# Substitutions in an antibody Fv against an anti-sigma factor antagonist

The target is an anti-sigma factor antagonist from the Terrabacteria group: MELDVRATRENGVCVLELHGEVDVYTSPALKERLVAAIEDGCNDIVVALDGVGFIDSSGLGVLVGGLRRAKERGGAIRLVCTRDNILKIFRITGLDKVFPTFATLEEAKEF

The starting Fv, numbered sequentially along each chain, is: VH: QVQLVQSGAEVKKPGESVKVSCKASGYTFTHHFMHWVRQAPGQGLEWMGWILPAEDFAQYNEKFKGRVTITADKSTSTAYMELSSLRSEDTAVYYCARLELTQAYWGQGTTVTVSS VL: DIQMTQSPSSLSASVGDRVTITCKASQNIDNLLAWYQQKPGKAPKLLISSATRLQSGVPSRFSGSGSGTDFTLTISSLQPEDFATYFCQQHYKLPKTFGQGTKVEIK

Co-folded model of the target and the binder:
């Protein structure tokens, strides 16, 4: 039920590092931070999920809505995740084909 | 308590379009993916695509890309599937469904018959 | 796409018989397989999720086993209400794909 979002900006790439769970209760906070980053002019956003223990359809919806907003401004959202339970959720929904996903932050920044 | 209620049977001619509705109740419509699956007579089930209603965001089976459109109306908790340029091989029962890892809920099916 | 192959295509059995249906995936799908029952004119009904997890309200005579590429649905003692077509379905990735079905008929 808790989510901590830490934002940093490096060389035109905004990194949102998530810790906790992304569900119906925490998704509004994630949405607010994603929208703020996009409106502050971040064209390229990396969402780091290695600190995330759980994500449901509310959380997936926030990521999809954020991607749509980023693309309207010529940007993109990429993911960093090595956790099998989270990667499985993206694979079973087909969102792994929507979000480029990387094992490391450095790979995500180079994409 | 989850219910998916679909529109009635349709008879169409080749080249026409069909739009099937699926009204959801018993859950928060915007929190779940809605899938569309069809079944030709005497054959297996074929996944057509899904929509995430909260974001009006859909993905399609490549086999149907260009002919299928999946939409949702959040105000009525209703999903729609439209299939264009119908052919006789599109004759099937069309289902809406919530297909989740641990549970599934299906509409009653909508028979679409395409004949000259 | 992941191909799901069921065998047999149909079978006839007597009440009380043990019935076994197999499903083979064209690649590893972990345990991400569901079994459905479908009666004529009706929508599919989920019996088993995650290869082995029996759904609430499904009789315990139904069981699933397997992982990877080879999966089995077993009905330990066939009952008259078990006349149906049975499908496997993979949840591993999109497009979601189904086996062609196994029709179970009573002798």
């Amino acid at each position: 039920m808790e989510l901590d979002v830490r934002a940093t900006r490096e060389n035109g790439v905004c990194v949102l590092e998530l810790h906790g769970e992304v569900d119906v209760y925490t998704s509004p906070a994630l949405k607010e931070r994603l929208v703020a980053a996009i409106e502050d002019g971040c064209n390229d956003i990396v969402v780091a999920l290695d600190g995330v223990g759980f994500i449901d359809s509310s959380g997936l919806g926030v990521l999809v809505g954020g991607l749509r907003r980023a693309k309207e401004r010529g940007g993109a959202i990429r993911l960093v995740c090595t956790r099998d339970n989270i990667l499985k959720i993206f694979r079973i929904t087909g969102l792994d084909k929507v979000f480029p996903t990387f094992a490391t932050l450095e790979e995500a920044k180079e994409f | 308590q989850v219910q998916l209620v679909q529109s009635g049977a349709e008879v169409k001619k080749p080249g026409e379009s069909v739009k099937v509705s699926c009204k959801a109740s018993g859950y928060t419509f915007t929190h779940h993916f809605m899938h569309w699956v069809r079944q030709a007579p005497g054959q297996g089930l074929e996944w057509m695509g899904w929509i995430l209603p909260a974001e009006d965001f859909a993905q399609y089976n490549e086999k149907f890309k260009g002919r299928v459109t999946i939409t949702a109306d959040k105000s009525t908790s209703t999903a729609y599937m439209e299939l264009s340029s119908l052919r006789s091989e599109d004759t099937a029962v069309y289902y809406c469904a919530r297909l989740e890892l641990t549970q599934a809920y299906w509409g009653q099916g909508t028979t679409v018959t395409v004949s000259s | 796409d992941i191909q799901m192959t069921q065998s047999p295509s149909s079978l006839s059995a007597s009440v009380g018989d043990r019935v076994t249906i197999t499903c083979k995936a064209s690649q590893n799908i972990d345990n991400l397989l569901a079994w459905y029952q479908q009666k004529p004119g009706k929508a599919p009904k989920l019996l088993i999720s995650s290869a082995t997890r029996l759904q609430s309200g499904v009789p315990s005579r139904f069981s699933g086993s397997g992982s990877g590429t080879d999966f089995t649905l077993t009905i330990s003692s066939l009952q008259p209400e078990d006349f149906a077509t049975y499908f496997c379905q993979q949840h591993y990735k999109l497009p979601k794909t189904f086996g062609q079905g196994t029709k179970v008929e009573i002798k």

All structures and effects described here are computational predictions, and none has been confirmed by experiment.

1. VH L101K with VL Y92L gives a large predicted loss against the starting design, the initial reference. Originally VH L101 rests against target I92, while VL Y92 lies along target R91 and forms a backbone hydrogen bond with it. The variant cannot be placed reliably. A charge beside nonpolar I92 is a plausible cause, as is the missing aromatic ring.

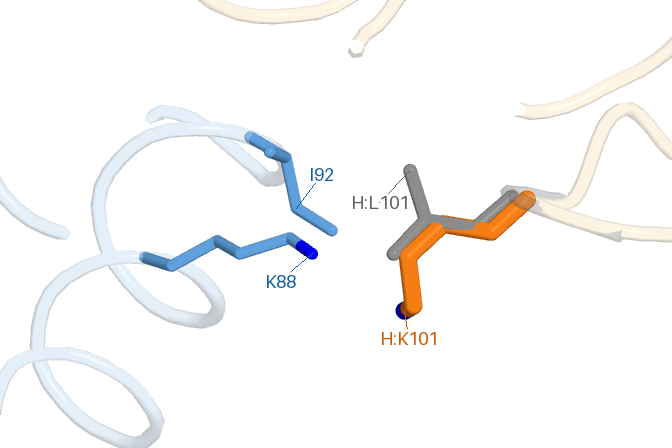
VH L101K laid onto the reference pose near target K88 and I92, with the old side chain gray, the new one orange and target residues blue. In every panel, a dashed line is a polar contact in that particular model; the discussion ignores those that don't recur across predictions.

2. VH F33Y is predicted to be strongly deleterious. F33, in CDR-H1, fits against target S57, L60 and T93, whereas the tyrosine variant has no dependable binding mode. Since only a hydroxyl is added, the site probably lacks room or a hydrogen-bonding partner for it.

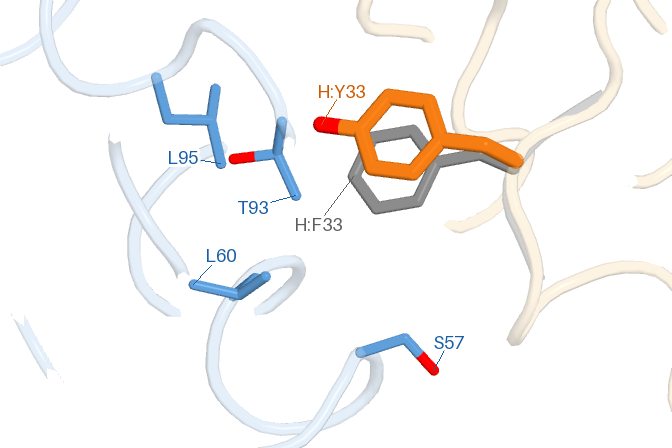
VH F33Y superimposed on the reference pose, with target S57, L60, T93 and L95.

3. With VL H91M and VL K93E, predicted affinity increases, and this design becomes the reference. VL 91 only grazes target I92 as either residue. VL K93 lay against target R91, and the glutamate lightly touches R91 and K97. Reversing the charge near two basic residues may relieve repulsion, although no salt bridge forms and the methionine could also contribute.

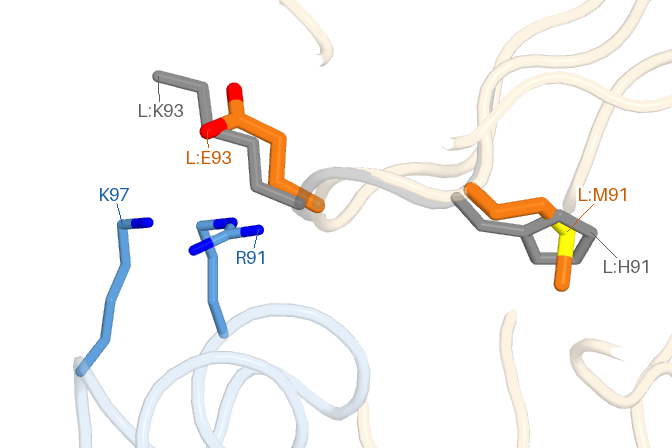
VL K93E and H91M, with target R91 and K97.

4. The pair VH H31Y and VL Y92Q comes out behind in the prediction. The new VH tyrosine preserves both the contact with target V24 and the backbone hydrogen bond to target S57. VL Q92, however, merely brushes target R91 and I92, giving up the packing and hydrogen bond of Y92. This makes the VL substitution the likelier cause.

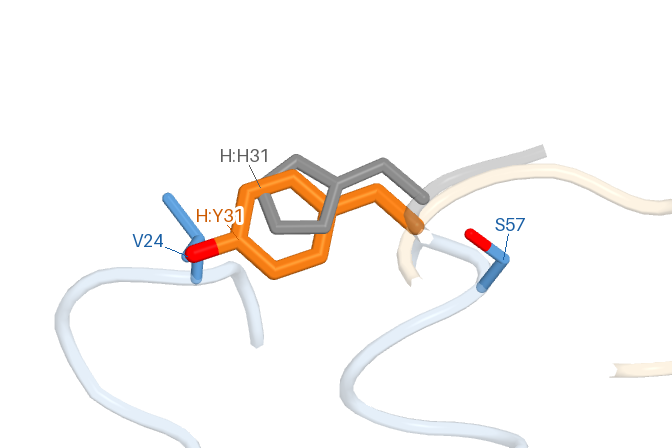
VH H31Y beside target V24 and S57.

5. VH F57L and VL D30S together are predicted to destabilize the complex severely. In the reference, VH F57 covers target V64 and L95, and VL D30 forms a salt bridge with target R91. Leucine offers less surface and serine has no charge, so either may explain why the variant's placement is uncertain.

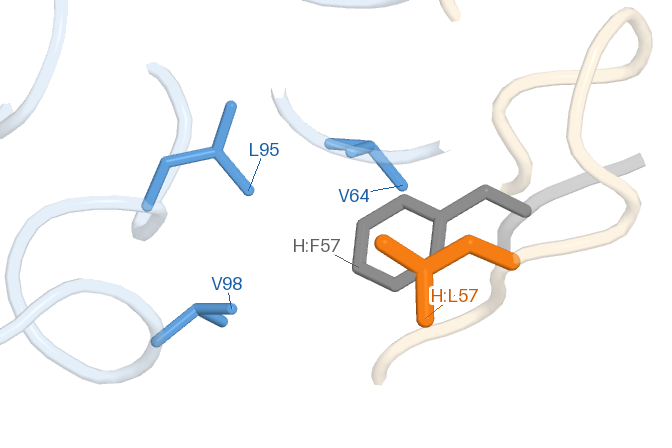
VH F57L with target V64, L95 and V98.

6. Predicted affinity decreases with VH L101Y and VL L94M. The tyrosine still meets target I92, and the methionine keeps the contacts with target T93 and G94 while adding a backbone hydrogen bond to target K97. VH W50 also gains a hydrogen bond to the target T93 backbone. The contacts do not explain the loss, and extra hydrogen bonds evidently guarantee no improvement.

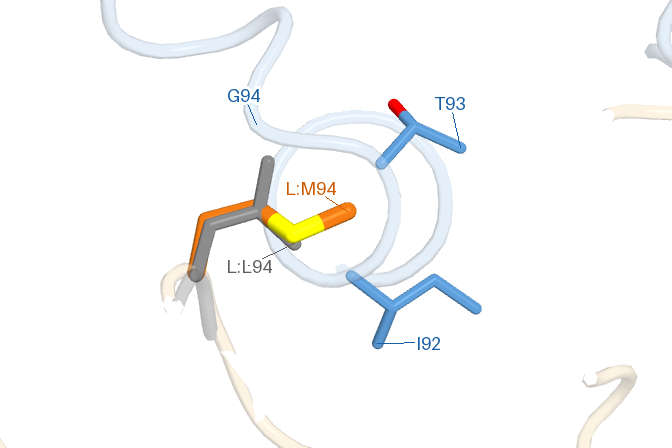
VL L94M with target I92, T93 and G94.

7. VL Y92F combined with VL L94I is predicted to be deleterious. Phenylalanine reproduces the packing and backbone hydrogen bond at target R91. Isoleucine retains target G94 but no longer reaches T93, and VH F33 loses touch with target L60. Branching nearer the backbone may fit this surface less well, though a role for the tyrosine hydroxyl is not excluded.

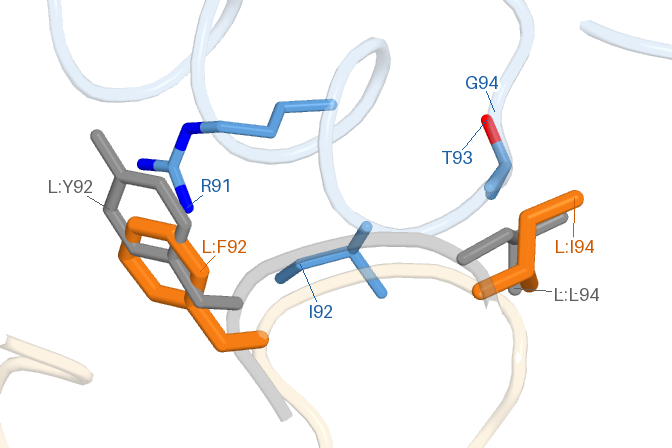
VL L94I and Y92F, with target R91, I92, T93 and G94.

8. VH F57Y with VL R53N yields a predicted gain, and both substitutions enter the reference. The tyrosine stays on target V64 but gives up L95, while VH F33 gains contact with target S57 and VH W50 hydrogen-bonds to the target T93 backbone. VL 53 makes no persistent target contact before or after. The benefit may reflect slightly different seating of VH or reduced positive charge, and cannot be assigned to either substitution.

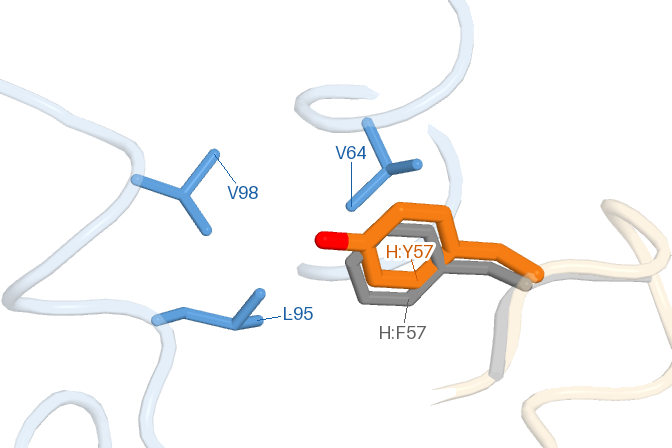
VH F57Y near target V64, L95 and V98.

9. The design carrying VL D30P and VL M91A comes out behind in the prediction. Proline abolishes the salt bridge to target R91, while alanine, like methionine, only skims target I92. VL Y92 exchanges its backbone hydrogen bond to R91 for another hydrogen bond to that residue. VH Y57 gains contact with target R68, but VH E55 loses its salt bridge there. The two lost charge pairs may account for the decline.

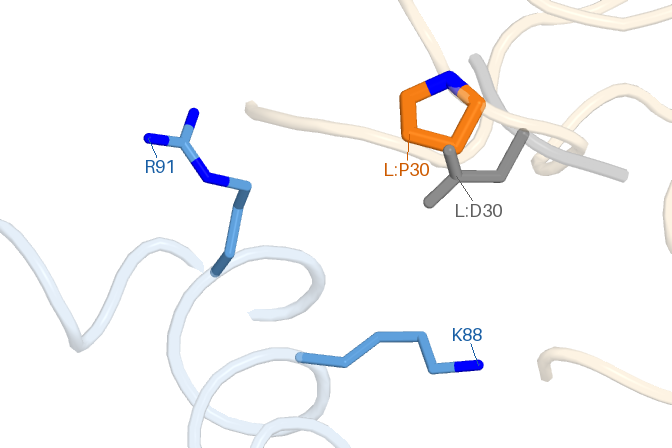
VL D30P with target K88 and R91.

10. VL K96Y is predicted to stabilize the complex and is carried into the reference. Lysine and tyrosine both donate a hydrogen bond to the backbone of target I92, so the contacts alone do not explain the gain. A neutral, more rigid donor probably costs less to bury beside a nonpolar residue than a flexible, charged one.

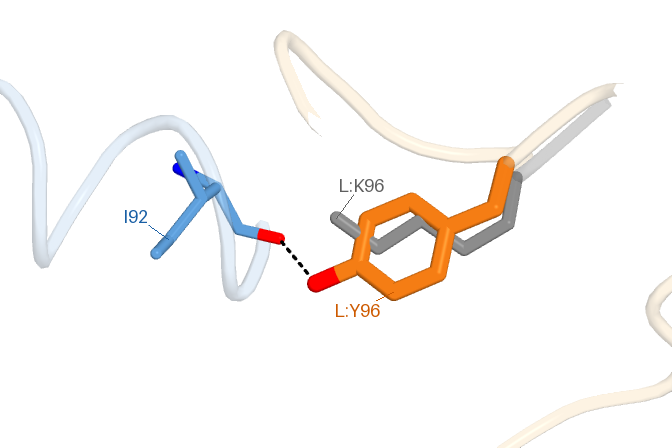
VL K96Y beside target I92.

11. For VH L52D with VL L94G, predicted affinity decreases sharply. The reference sets VH L52 against target G61 and VL L94 against target T93 and G94, and the variant has no trustworthy pose. Target glycines expose backbone that a leucine can cover closely. Aspartate brings charge to one such patch, and glycine would leave the other uncovered.

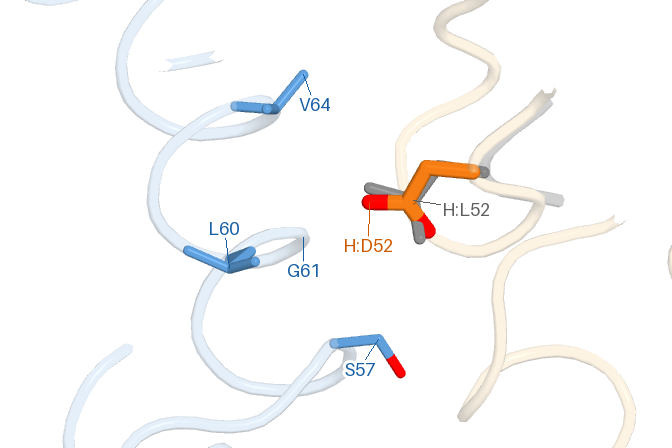
VH L52D laid onto the reference pose, with target S57, L60, G61 and V64.

12. VH Y57I and VL Y92R produce a large predicted loss. Isoleucine maintains the contact with target V64. The new arginine still lies against target R91, but it lacks the backbone hydrogen bond and brings two positive charges together. Repulsion is the most evident explanation, although removing the VH ring may add to it.

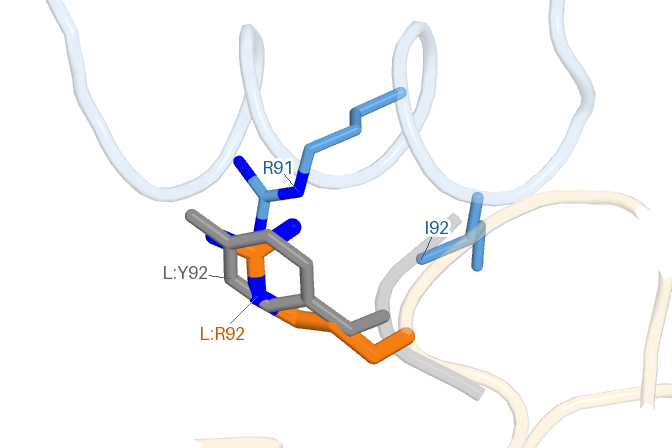
VL Y92R with target R91 and I92.

13. The combination of VH E55Y and VH L101R is predicted to be strongly deleterious. In the reference, E55 lies across target G61, V64 and G65, and L101 meets target I92. No reliable complex emerges for the variant. The ring may crowd the helix surface, and arginine, like lysine in design 1, would put a charge against I92.

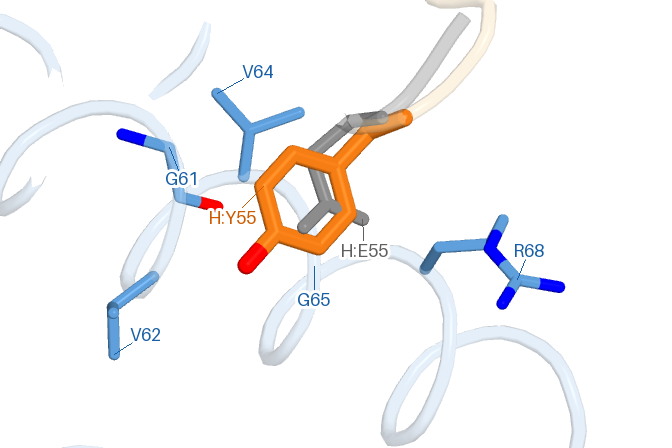
VH E55Y with target G61, V62, V64, G65 and R68.

14. With VH Y57F and VL Y96L, the design falls far behind in the prediction. Phenylalanine keeps target V64 and regains L95, which VH W50 releases. Leucine cannot donate the hydrogen bond to the target I92 backbone and makes no steady contact, although VL M91 and L94 now press against I92. Since VH F57 was tolerated in earlier references, the lost donor is the likelier cause.

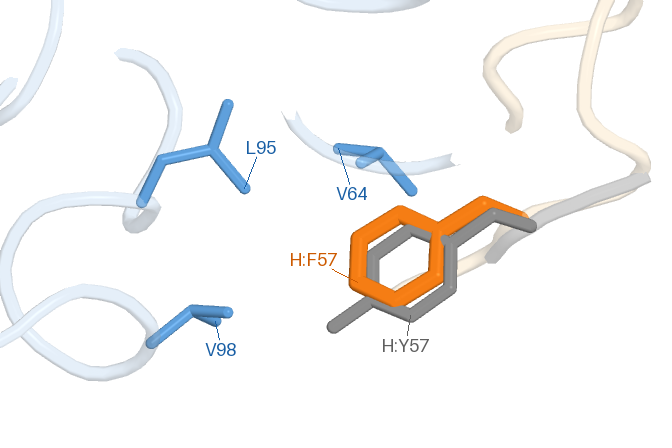
VH Y57F with target V64, L95 and V98.

15. VH E55I with VL Y92D is predicted to destabilize the complex greatly. The pair replaces the glutamate over target G61, V64 and G65 and the ring along target R91, and the resulting pose is too uncertain to interpret. Isoleucine may fit the helix poorly, and an opposite charge near R91 may not make up for lost aromatic packing.

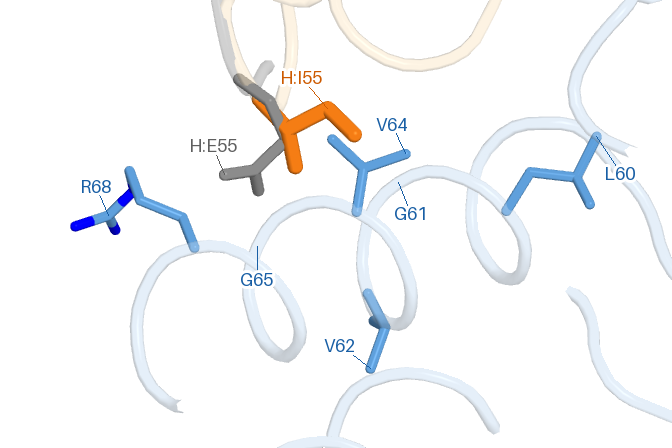
VH E55I superimposed on the reference pose, with target G61, V64, G65 and R68.

Design 10 is the best overall. It carries VH F57Y and VL R53N, H91M, K93E and K96Y, and comes out far ahead of the start in the prediction, with a confidently modelled interface. Its sequence is: VH: QVQLVQSGAEVKKPGESVKVSCKASGYTFTHHFMHWVRQAPGQGLEWMGWILPAEDYAQYNEKFKGRVTITADKSTSTAYMELSSLRSEDTAVYYCARLELTQAYWGQGTTVTVSS VL: DIQMTQSPSSLSASVGDRVTITCKASQNIDNLLAWYQQKPGKAPKLLISSATNLQSGVPSRFSGSGSGTDFTLTISSLQPEDFATYFCQQMYELPYTFGQGTKVEIK

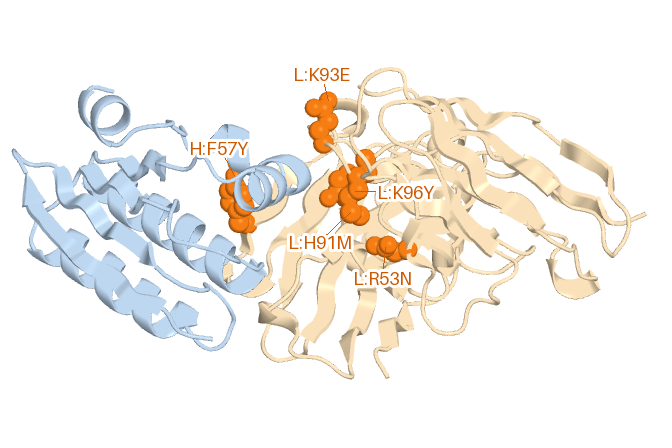
The final complex, with the target pale blue, the binder pale orange and side chains that differ from the start shown as orange spheres.

The predictions favor close, largely nonpolar coverage of the target helix from S57 to G65 and of the segment from K88 to L95. In VH, this means F33 against target S57, L60 and T93, W50 at T93 and L95, L52 and E55 over G61, an aromatic residue at position 57 on V64, and L101 on I92. VH H31 adds a backbone hydrogen bond to target S57. In VL, the favored residues are L32 on target K88, Y92 along R91, L94 over T93 and G94, and a donor at position 96 for the I92 backbone, where tyrosine is preferred to lysine.

Less positive charge on VL accompanies every predicted gain. The salt bridges from VL D30 and VH E55 are absent from the final model, yet every design replacing either residue fares worse. The predictions argue against a hydroxyl on VH F33, positive charge facing target I92 or R91, and removal of the VL 96 donor. Only VH F33Y and VL K96Y are examined singly, so the other preferences rest on contacts and paired substitutions.